# Side-chain edits in a nanobody designed against a DUF7668 protein

The nanobody covered a surface of helices and adjoining loops on its target, a DUF7668 domain-containing protein from Alphaproteobacteria. All structures and outcomes came from computational prediction, and no binding was measured.

Target sequence: MTEVPVLKDADASHPVPTIWRSSLTHLVEMVAGMLPSEEPGPFAMDDLIRWRSNISRYGASIGGVPDESWETSVVQWMDGYWDVLVDLFSADGQRTDLVMSVQIFESESGYEFKVDSIHVP

Starting nanobody: QVQLQESGGGLVQAGGSLRLSCAASGRTDSIEIVAWFRQTPGKEREFVAAIRWKSGTTLYADSVKGRLTISRGNAKNTVSLQMNVLKPDDTAVYYCAAIDSSDSRVGFYWGQGTQVTVSS

Predicted complex (target, then binder):
């Protein structure tokens, strides 16, 4: 098993660290409405509307995050947080031009994840 | 699958009022948010207002705050948009849209739209 480390390198993008991948997959599934919701999710209504509008304009259904996504998804250190771009796949498993942008911050308990956008870069 | 049907559009003079309705049918038990968008020819659809299906929490675009009110309708599985103090700039096709918490295949489920025309 090859572990991808967390790096603070502002000059280049890198593969997404292994330790973040399950959390990022879960975030994609929540935003895409793939998980049963027993409560309103962690996302503000205006964020959901904006992200779903972008998906609708693009014209694809979003699925999960297959292992293939990590071959092309990237992260870059932004002098205080990481900016992660997760490549999104359609519900039927096809690569799309959409990404989920996530900001990741260090905290006392580990890492905090903030979904910034879903868009075509 | 959720199906949406708008009604209540029409012609009204500036300063007047209209009440739009959106009826949801089909698989309505997992609707999370219902929203109204509007579109004029040659422009992209513009967000107007949204309501969370269960809690009733609302959100409005800045351009319509204080004039438009979104609420759950009196009839089962309906949402209303009360439109007051209408301006010619409010002329558009108004679309009802739904976010389903268990299915993101299309981003939104869309209605067919209802025309609102505000004459000066």
């Amino acid at each position: 098993m090859t572990e991808v480390p967390v790096l603070k390198d502002a000059d280049a993008s890198h593969p997404v660290p292994t330790i973040w991948r399950s959390s990022l997959t879960h975030l994609v599934e929540m935003v895409a409405g793939m998980l049963p919701s027993e409560e309103p999710g962690p996302f503000a209504m205006d964020d959901l509307i904006r992200w779903r509008s972008n998906i609708s304009r693009y014209g694809a259904s979003i699925g999960g995050v297959p292992d293939e996504s990590w071959e092309t998804s990237v992260v870059q250190w932004m002098d205080g947080y990481w900016d992660v771009l997760v490549d999104l796949f359609s519900a039927d498993g096809q690569r799309t031009d959409l990404v989920m942008s996530v900001q990741i911050f260090e905290s006392e308990s580990g890492y905090e994840f903030k979904v910034d956008s879903i868009h075509v870069p | 699958q959720v199906q949406l049907q708008e009604s209540g559009g029409g012609l009204v003079q500036a300063g007047g009022s209209l009440r739009l309705s959106c009826a949801a049918s089909g698989r309505t038990d997992s609707i999370e948010i219902v929203a109204w968008f509007r579109q004029t020819p040659g422009k992209e659809r513009e967000f107007v207002a949204a309501i969370r299906w269960k809690s009733g929490t609302t959100l409005y675009a800045d351009s319509v705050k204080g004039r438009l009110t979104i609420s759950r309708g009196n009839a089962k599985n309906t949402v209303s948009l009360q439109m007051n103090v209408l301006k010619p700039d409010d002329t558009a096709v108004y679309y009802c849209a739904a976010i389903d918490s268990s299915d993101s295949r299309v981003g939104f489920y869309w209605g067919q739209g209802t025309q609102v025309t505000v004459s000066s």

Residues were numbered sequentially along each chain, without an antibody numbering scheme. Every edit was made in the binder, and each round was compared with the reference, the best design up to that point.

## 1. p.Ile99Lys and p.Gly107Asp

In the binder's CDR3 loop, Ile99 lay against target Leu48 and Arg52, and the Gly107 backbone hydrogen-bonded to that arginine. Upon p.Ile99Lys and p.Gly107Asp, the complex was predicted to form far less readily, and the starting design remained the reference.

No reliable pose emerged. Burying a charge in place of isoleucine or crowding the glycine site could each have been responsible.

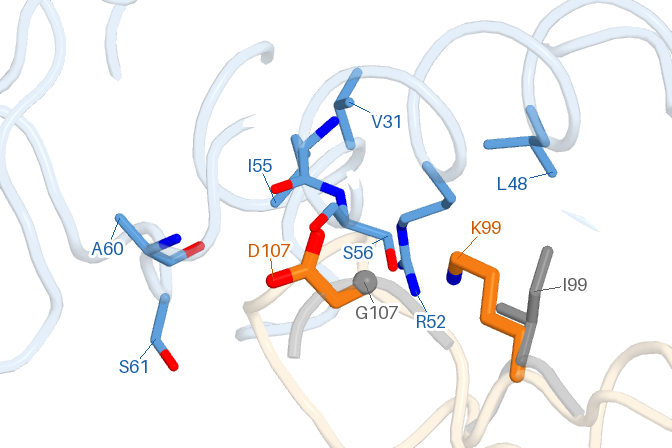
The edits p.Ile99Lys and p.Gly107Asp are overlaid on the reference pose, with old side chains gray, new ones orange, and target residues including Leu48 and Arg52 blue. The close-ups each come from a single predicted structure, whose polar contacts are dashed; a bond that most other predictions lack is treated as absent in the text.

## 2. p.Asp100Ser and p.Phe108Leu

Binder Asp100 only grazed target Arg52, whereas Phe108, also in CDR3, rested on target Ile49, Arg52 and Ser53. When p.Asp100Ser and p.Phe108Leu were made, predicted binding went down sharply, and both were discarded.

The variant could not be placed with confidence. Leucine may have covered the helix less fully than the aromatic ring, although that edit was not tested alone.

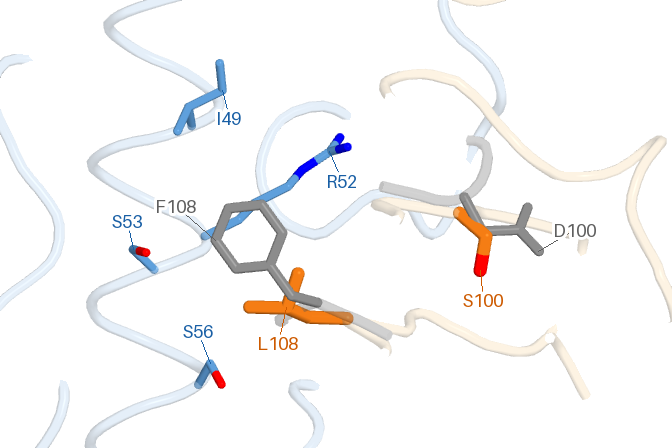
The edits p.Phe108Leu and p.Asp100Ser are shown with target Ile49, Arg52, Ser53 and Ser56.

## 3. p.Asp100Glu and p.Gly107Trp

Binder Asp100 and Gly107 both met target Arg52, the first marginally and the second through a backbone hydrogen bond. Together, p.Asp100Glu and p.Gly107Trp yielded a binder expected to grip far less firmly, so the reference stood.

Its binding geometry was uncertain. Glutamate preserved the charge, making the bulk of tryptophan the more plausible, though unproven, cause.

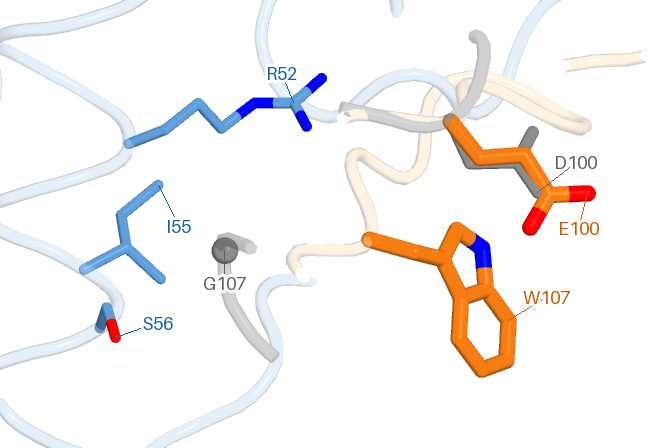
The edits p.Gly107Trp and p.Asp100Glu are overlaid on the reference pose beside target Arg52, Ile55 and Ser56.

## 4. p.Asp29Glu, p.Thr57Ser and p.Val106Gly

Asp29 in CDR1 had no steady contact, Thr57 in CDR2 leaned on target Met45, and Val106 in CDR3 brushed target Ser56 and Ser61. Under p.Asp29Glu, p.Thr57Ser and p.Val106Gly, modelled binding was better, and this variant became the reference.

Binder Glu29 still lacked a steady partner and Ser57 only skimmed target Met45, but Gly106 formed a backbone-to-backbone hydrogen bond with target Ala32. Binder Ser104 exchanged packing on that alanine for a hydrogen bond to target Arg52, binder Arg105 gained a backbone bond with target Ile62, and framework Glu44 settled against target Arg57. Glycine's flexibility may have let CDR3 fit more closely, but the edits were not separated.

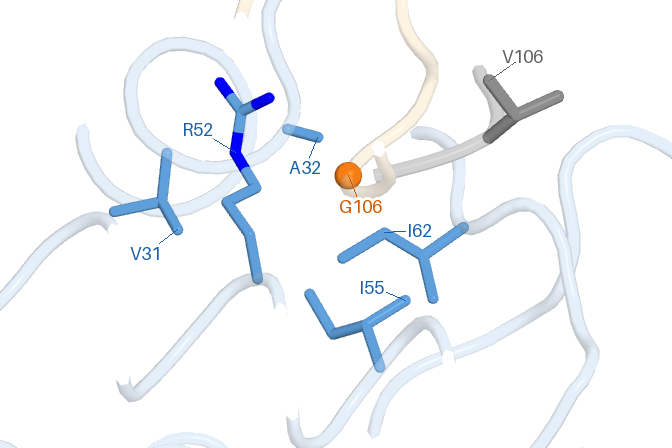
The edit p.Val106Gly is shown near target Ala32, Arg52 and Ile62, with the old binder overlaid on the new pose.

## 5. p.Ile31Asn and p.Lys54Arg

Ile31 in CDR1 made no lasting contact, while Lys54 in CDR2 lay against target Glu39. The prediction placed p.Ile31Asn with p.Lys54Arg below the reference, and neither was kept.

Binder Asn31 found no partner, and Arg54 added a salt bridge to target Glu39. However, CDR3 lost the hydrogen bonds from Ser104 and Gly107 to target Arg52 and from Arg105 to target Ile62. The new charge pair apparently did not offset these losses.

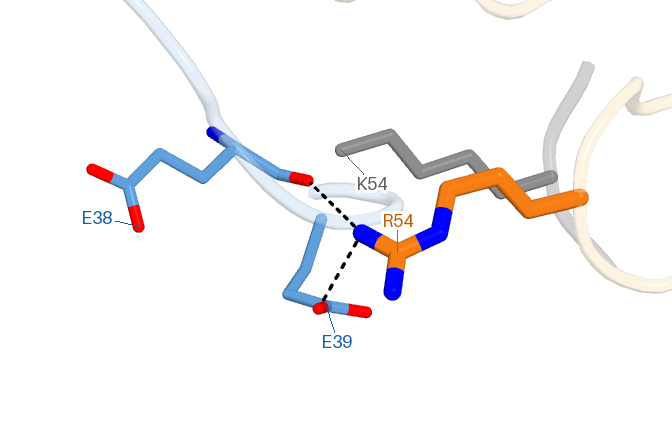
The edit p.Lys54Arg is shown with target Glu38 and Glu39.

## 6. p.Glu32Lys and p.Leu59Trp

Glu32 in CDR1 lightly touched target Ser37, Glu39, Gly41 and Leu48, and Leu59 in CDR2 sat on target Met45 and Asp46. The computed effect of p.Glu32Lys with p.Leu59Trp was to reduce binding greatly, and the pair was dropped.

No dependable contacts could be assigned. Tryptophan may have been too large for the leucine site, or the charge reversal may have been unfavorable near target Arg52.

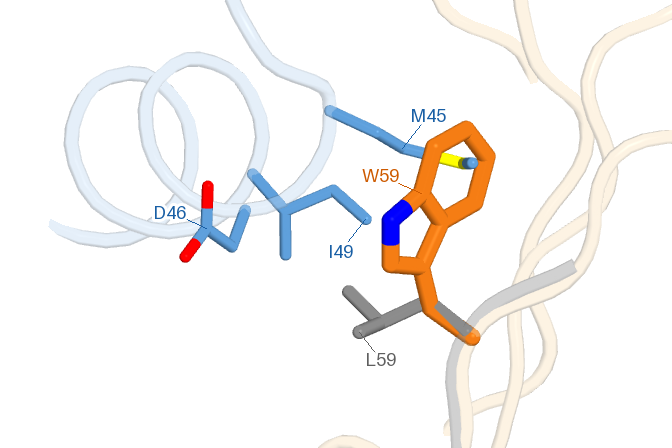
The edit p.Leu59Trp is overlaid on the reference pose beside target Met45, Asp46 and Ile49.

## 7. p.Ser57Pro and p.Thr58Leu

Ser57 and Thr58 in CDR2 each made only glancing contact with target Met45. Upon p.Ser57Pro and p.Thr58Leu, the complex was expected to form much less readily, leaving the reference unchanged.

The pose was unresolved, and such slight contacts did not explain the loss. Proline, which restricts the backbone and lacks an amide hydrogen, might have distorted CDR2.

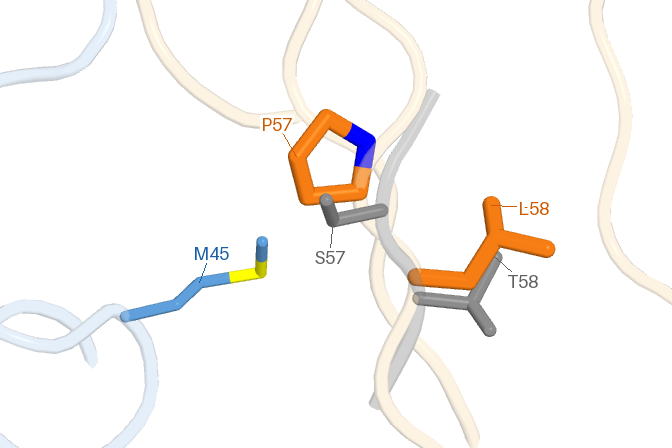
The edits p.Ser57Pro and p.Thr58Leu are shown with target Met45.

## 8. p.Glu32Gly, p.Arg52Glu and p.Gly106His

Binder Glu32 bordered the loop around target Glu39, and binder Gly106 bonded to target Ala32. The binder's own Arg52 hydrogen-bonded to the backbone of target Phe43 and lay along target Met45. With p.Glu32Gly, p.Arg52Glu and p.Gly106His, predicted binding fell steeply, and none was retained.

No trustworthy complex was obtained. Glutamate could not replace arginine as a hydrogen-bond donor and may have repelled target Glu39, while histidine may have hindered the close approach of CDR3.

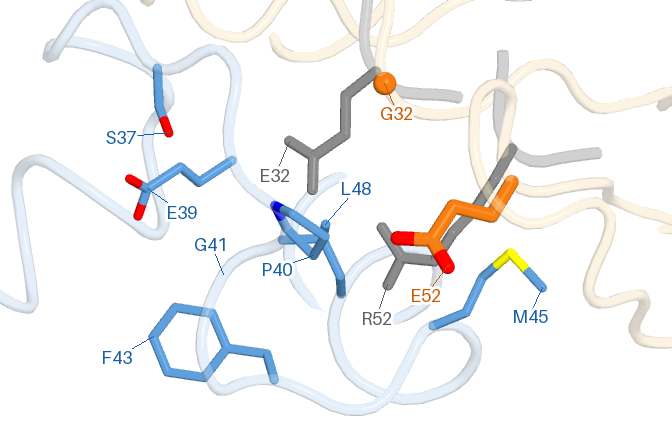
The edits p.Arg52Glu and p.Glu32Gly are shown with target Ser37, Glu39, Phe43 and Met45.

## 9. p.Leu59Phe and p.Arg105Ser

Binder Leu59 covered target Met45 and Asp46. Arg105 in CDR3 rested on target Ser61 and made backbone hydrogen bonds with target Ala32 and Ile62. Combining p.Leu59Phe and p.Arg105Ser gave a binder predicted to hold far less firmly, and it was set aside.

Its placement was uncertain. A rigid ring may have fitted the leucine site poorly, and serine may have given up packing supplied by the long arginine side chain.

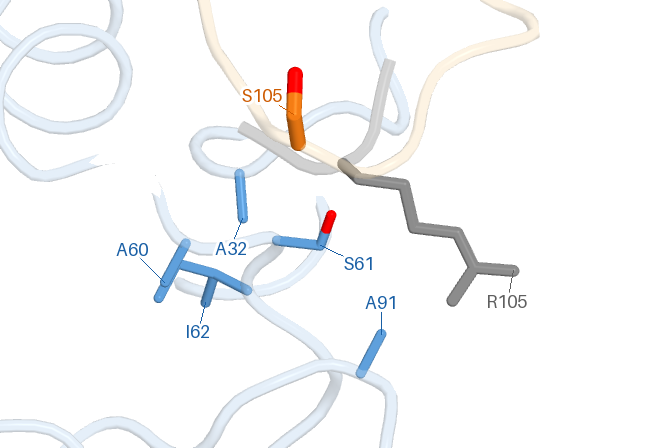
The edit p.Arg105Ser is shown with target Ala32, Ser61 and Ile62.

## 10. p.Leu59Val, p.Arg105Lys and p.Gly107Tyr

Binder Leu59, Arg105 and Gly107 engaged the target around Met45, Ser61 and Arg52, respectively. Under p.Leu59Val, p.Arg105Lys and p.Gly107Tyr, computed binding was far worse, and the reference was retained.

The new contacts could not be read reliably. Valine shortened the hydrophobic reach and lysine kept the charge, while tyrosine, like tryptophan earlier, possibly overfilled binder position 107.

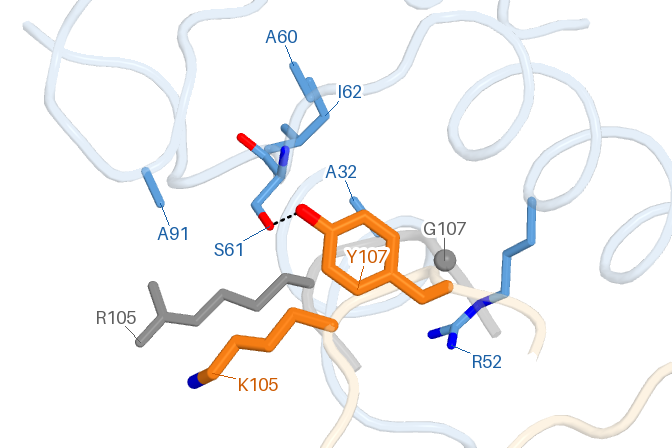
The edits p.Arg105Lys and p.Gly107Tyr are shown with target Ala32, Arg52, Ser61 and Ile62.

## 11. p.Asp100Ser and p.Ser102Thr

In CDR3, Asp100 grazed target Gly33 and Arg52, and Ser102 skimmed target Gly33, Met34 and Leu35. The prediction put p.Asp100Ser with p.Ser102Thr above the reference, and both were carried forward.

Binder Ser100 kept the same faint contacts, while Thr102 gained a backbone-to-backbone hydrogen bond with target Gly33. The branched threonine may have steadied the loop for that bond. Since p.Asp100Ser was tolerated here, p.Phe108Leu became the likelier cause of the loss in round 2, although the backgrounds differed.

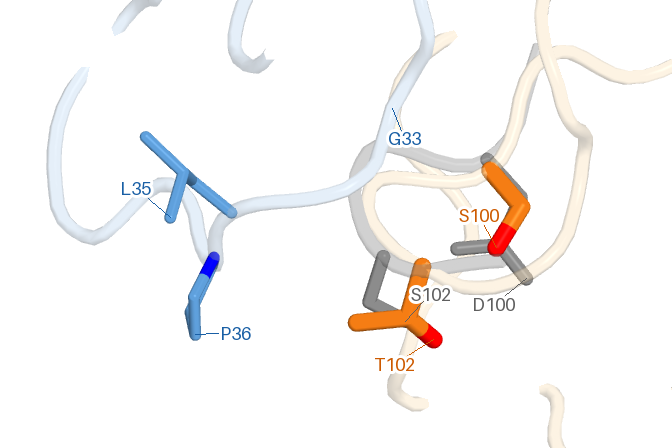
The edits p.Ser102Thr and p.Asp100Ser are shown with target Gly33, Leu35 and Pro36.

## 12. p.Ser57Tyr and p.Leu59Trp

Binder Ser57 lay at the edge of target Met45, and binder Leu59 pressed against target Met45 and Asp46. In the model, p.Ser57Tyr with p.Leu59Trp reduced binding severely, and both were rejected.

No convincing pose was found. Two large aromatic residues probably crowded the methionine patch, consistent with the earlier variants carrying a ring at binder position 59.

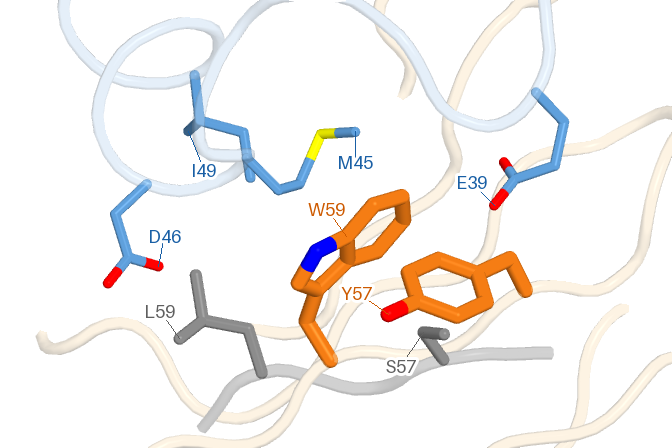
The edits p.Leu59Trp and p.Ser57Tyr are shown with target Glu39, Met45, Asp46 and Ile49.

## 13. p.Ile99Gln, p.Ser101Leu and p.Gly106Ile

In CDR3, Ile99 contacted target Leu48 and Arg52, Ser101 loosely bordered the target loop from Gly33 to Ser37, and Gly106 bonded to target Ala32. Upon p.Ile99Gln, p.Ser101Leu and p.Gly106Ile, the modelled complex formed far less readily, so the reference stayed.

The binder had no well-defined position. As in rounds 1 and 8, a polar residue at position 99 or a bulky one at 106 may have disrupted the fit. The effect of binder Leu101 could not be distinguished.

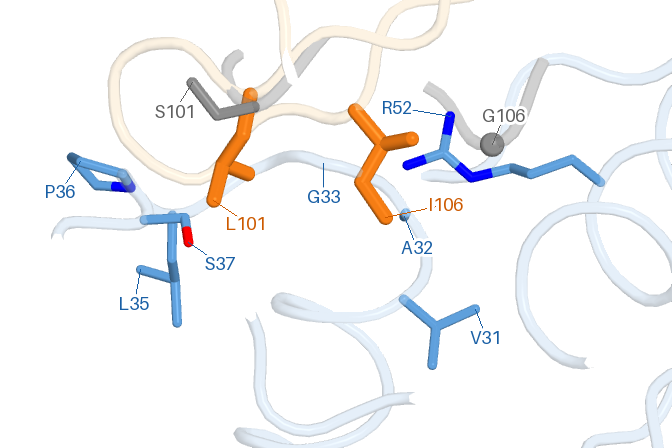
The edits p.Ser101Leu and p.Gly106Ile are overlaid on the reference pose beside target Ala32, Leu35, Pro36 and Arg52.

## 14. p.Ser101Leu and p.Gly107Ser

Binder Ser101 made only light contact with the loop containing target Leu35 and Pro36, and the backbone of binder Gly107 bonded to target Arg52. When p.Ser101Leu and p.Gly107Ser were made, predicted binding went up, giving a new reference.

Binder Leu101 nestled against target Leu35 and Pro36, whereas Ser107 merely brushed target Ala32 and Arg52. The pose shifted. In CDR1, Glu32 gained a salt bridge with target Arg52 and a hydrogen bond to the target Ser37 backbone, and Ile33 reached target Ile49. Binder Phe47 and Ala50 lost their packing on target Ile49 and Met45, respectively, and binder Asp103 lost its backbone bond with target Gly33.

The new hydrophobic and ionic contacts plausibly outweighed these losses. The result also suggested that leucine at 101 had not been the main problem in round 13.

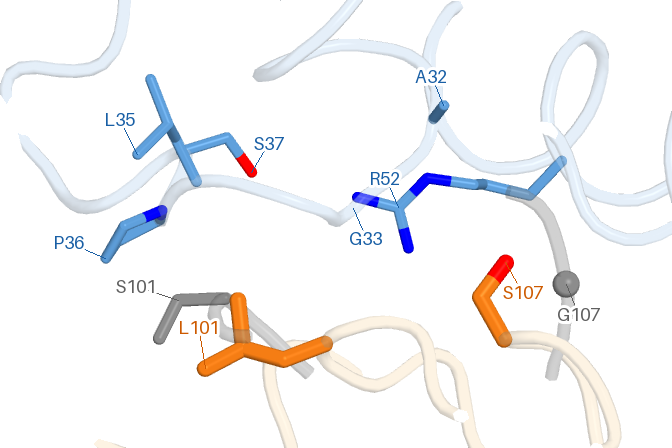
The edits p.Ser101Leu and p.Gly107Ser are shown with target Ala32, Leu35, Pro36 and Arg52.

## 15. p.Leu101Thr and p.Ser107Gly

Binder Leu101 covered target Leu35 and Pro36, while binder Ser107 scarcely met target Ala32 and Arg52. Under p.Leu101Thr and p.Ser107Gly, predicted binding was worse, and neither edit was adopted.

Binder Gly107 recovered its backbone bond to target Arg52, but Thr101 packed only against target Pro36. This suggested that hydrophobic coverage of target Leu35 mattered more than the restored bond, though the two positions again changed together.

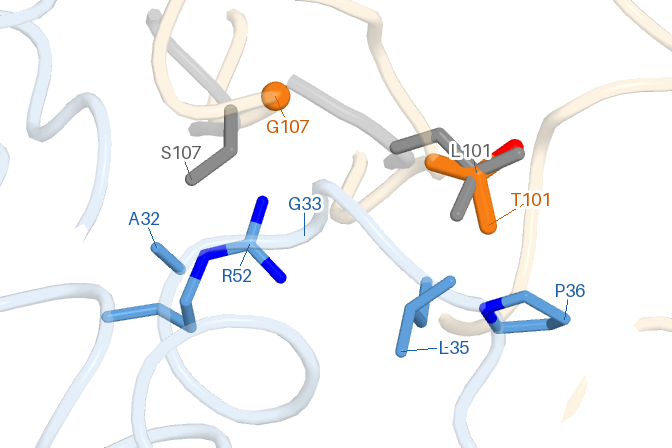
The edits p.Leu101Thr and p.Ser107Gly are shown with target Ala32, Leu35, Pro36 and Arg52.

## The final design

The best design came from round 14 and carried p.Asp29Glu, p.Thr57Ser, p.Asp100Ser, p.Ser101Leu, p.Ser102Thr, p.Val106Gly and p.Gly107Ser. Its predicted binding was far better than that of the starting nanobody, and its interface was modelled with moderate confidence.

Final nanobody: QVQLQESGGGLVQAGGSLRLSCAASGRTESIEIVAWFRQTPGKEREFVAAIRWKSGSTLYADSVKGRLTISRGNAKNTVSLQMNVLKPDDTAVYYCAAISLTDSRGSFYWGQGTQVTVSS

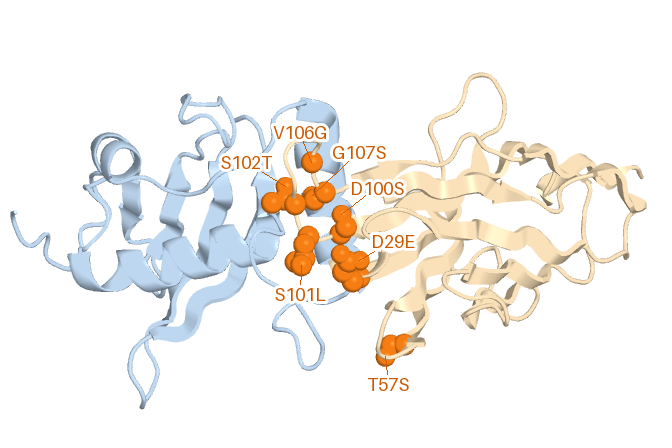
The whole final complex is shown with the target pale blue, the binder pale orange, and side chains that differ from the start as orange spheres.

## What the predictions favored

On the target's helical surface, the predictions favored hydrophobic binder side chains: Ile33 against target Met45 and Ile49, Leu59 against target Met45 and Asp46, Ile99 against target Ile49 and Arg52, and aromatic Phe108 across target Arg52, Ser53 and Ser56. On the neighboring loop, they favored leucine at binder position 101 over target Leu35 and Pro36, and threonine at 102, backbone-bonded to target Gly33.

The target's charges were met by complementary groups. Target Arg52 paired with acidic binder Glu32 and the backbone of binder Ser100. Target Glu39 formed a salt bridge with binder Arg52 and hydrogen bonds with binder Ser55 and Ser57. Small residues suited the later part of CDR3, with glycine at 106 and glycine or serine at 107.

Because edits always came in groups, the liabilities remained inferences. The predictions disfavored variants with bulk at binder positions 106 or 107, aspartate at 107, a polar or charged residue at 99, leucine at 108, proline or tyrosine at 57, aromatics or valine at 59, replacement of Arg105, or charge reversal at 32 or 52.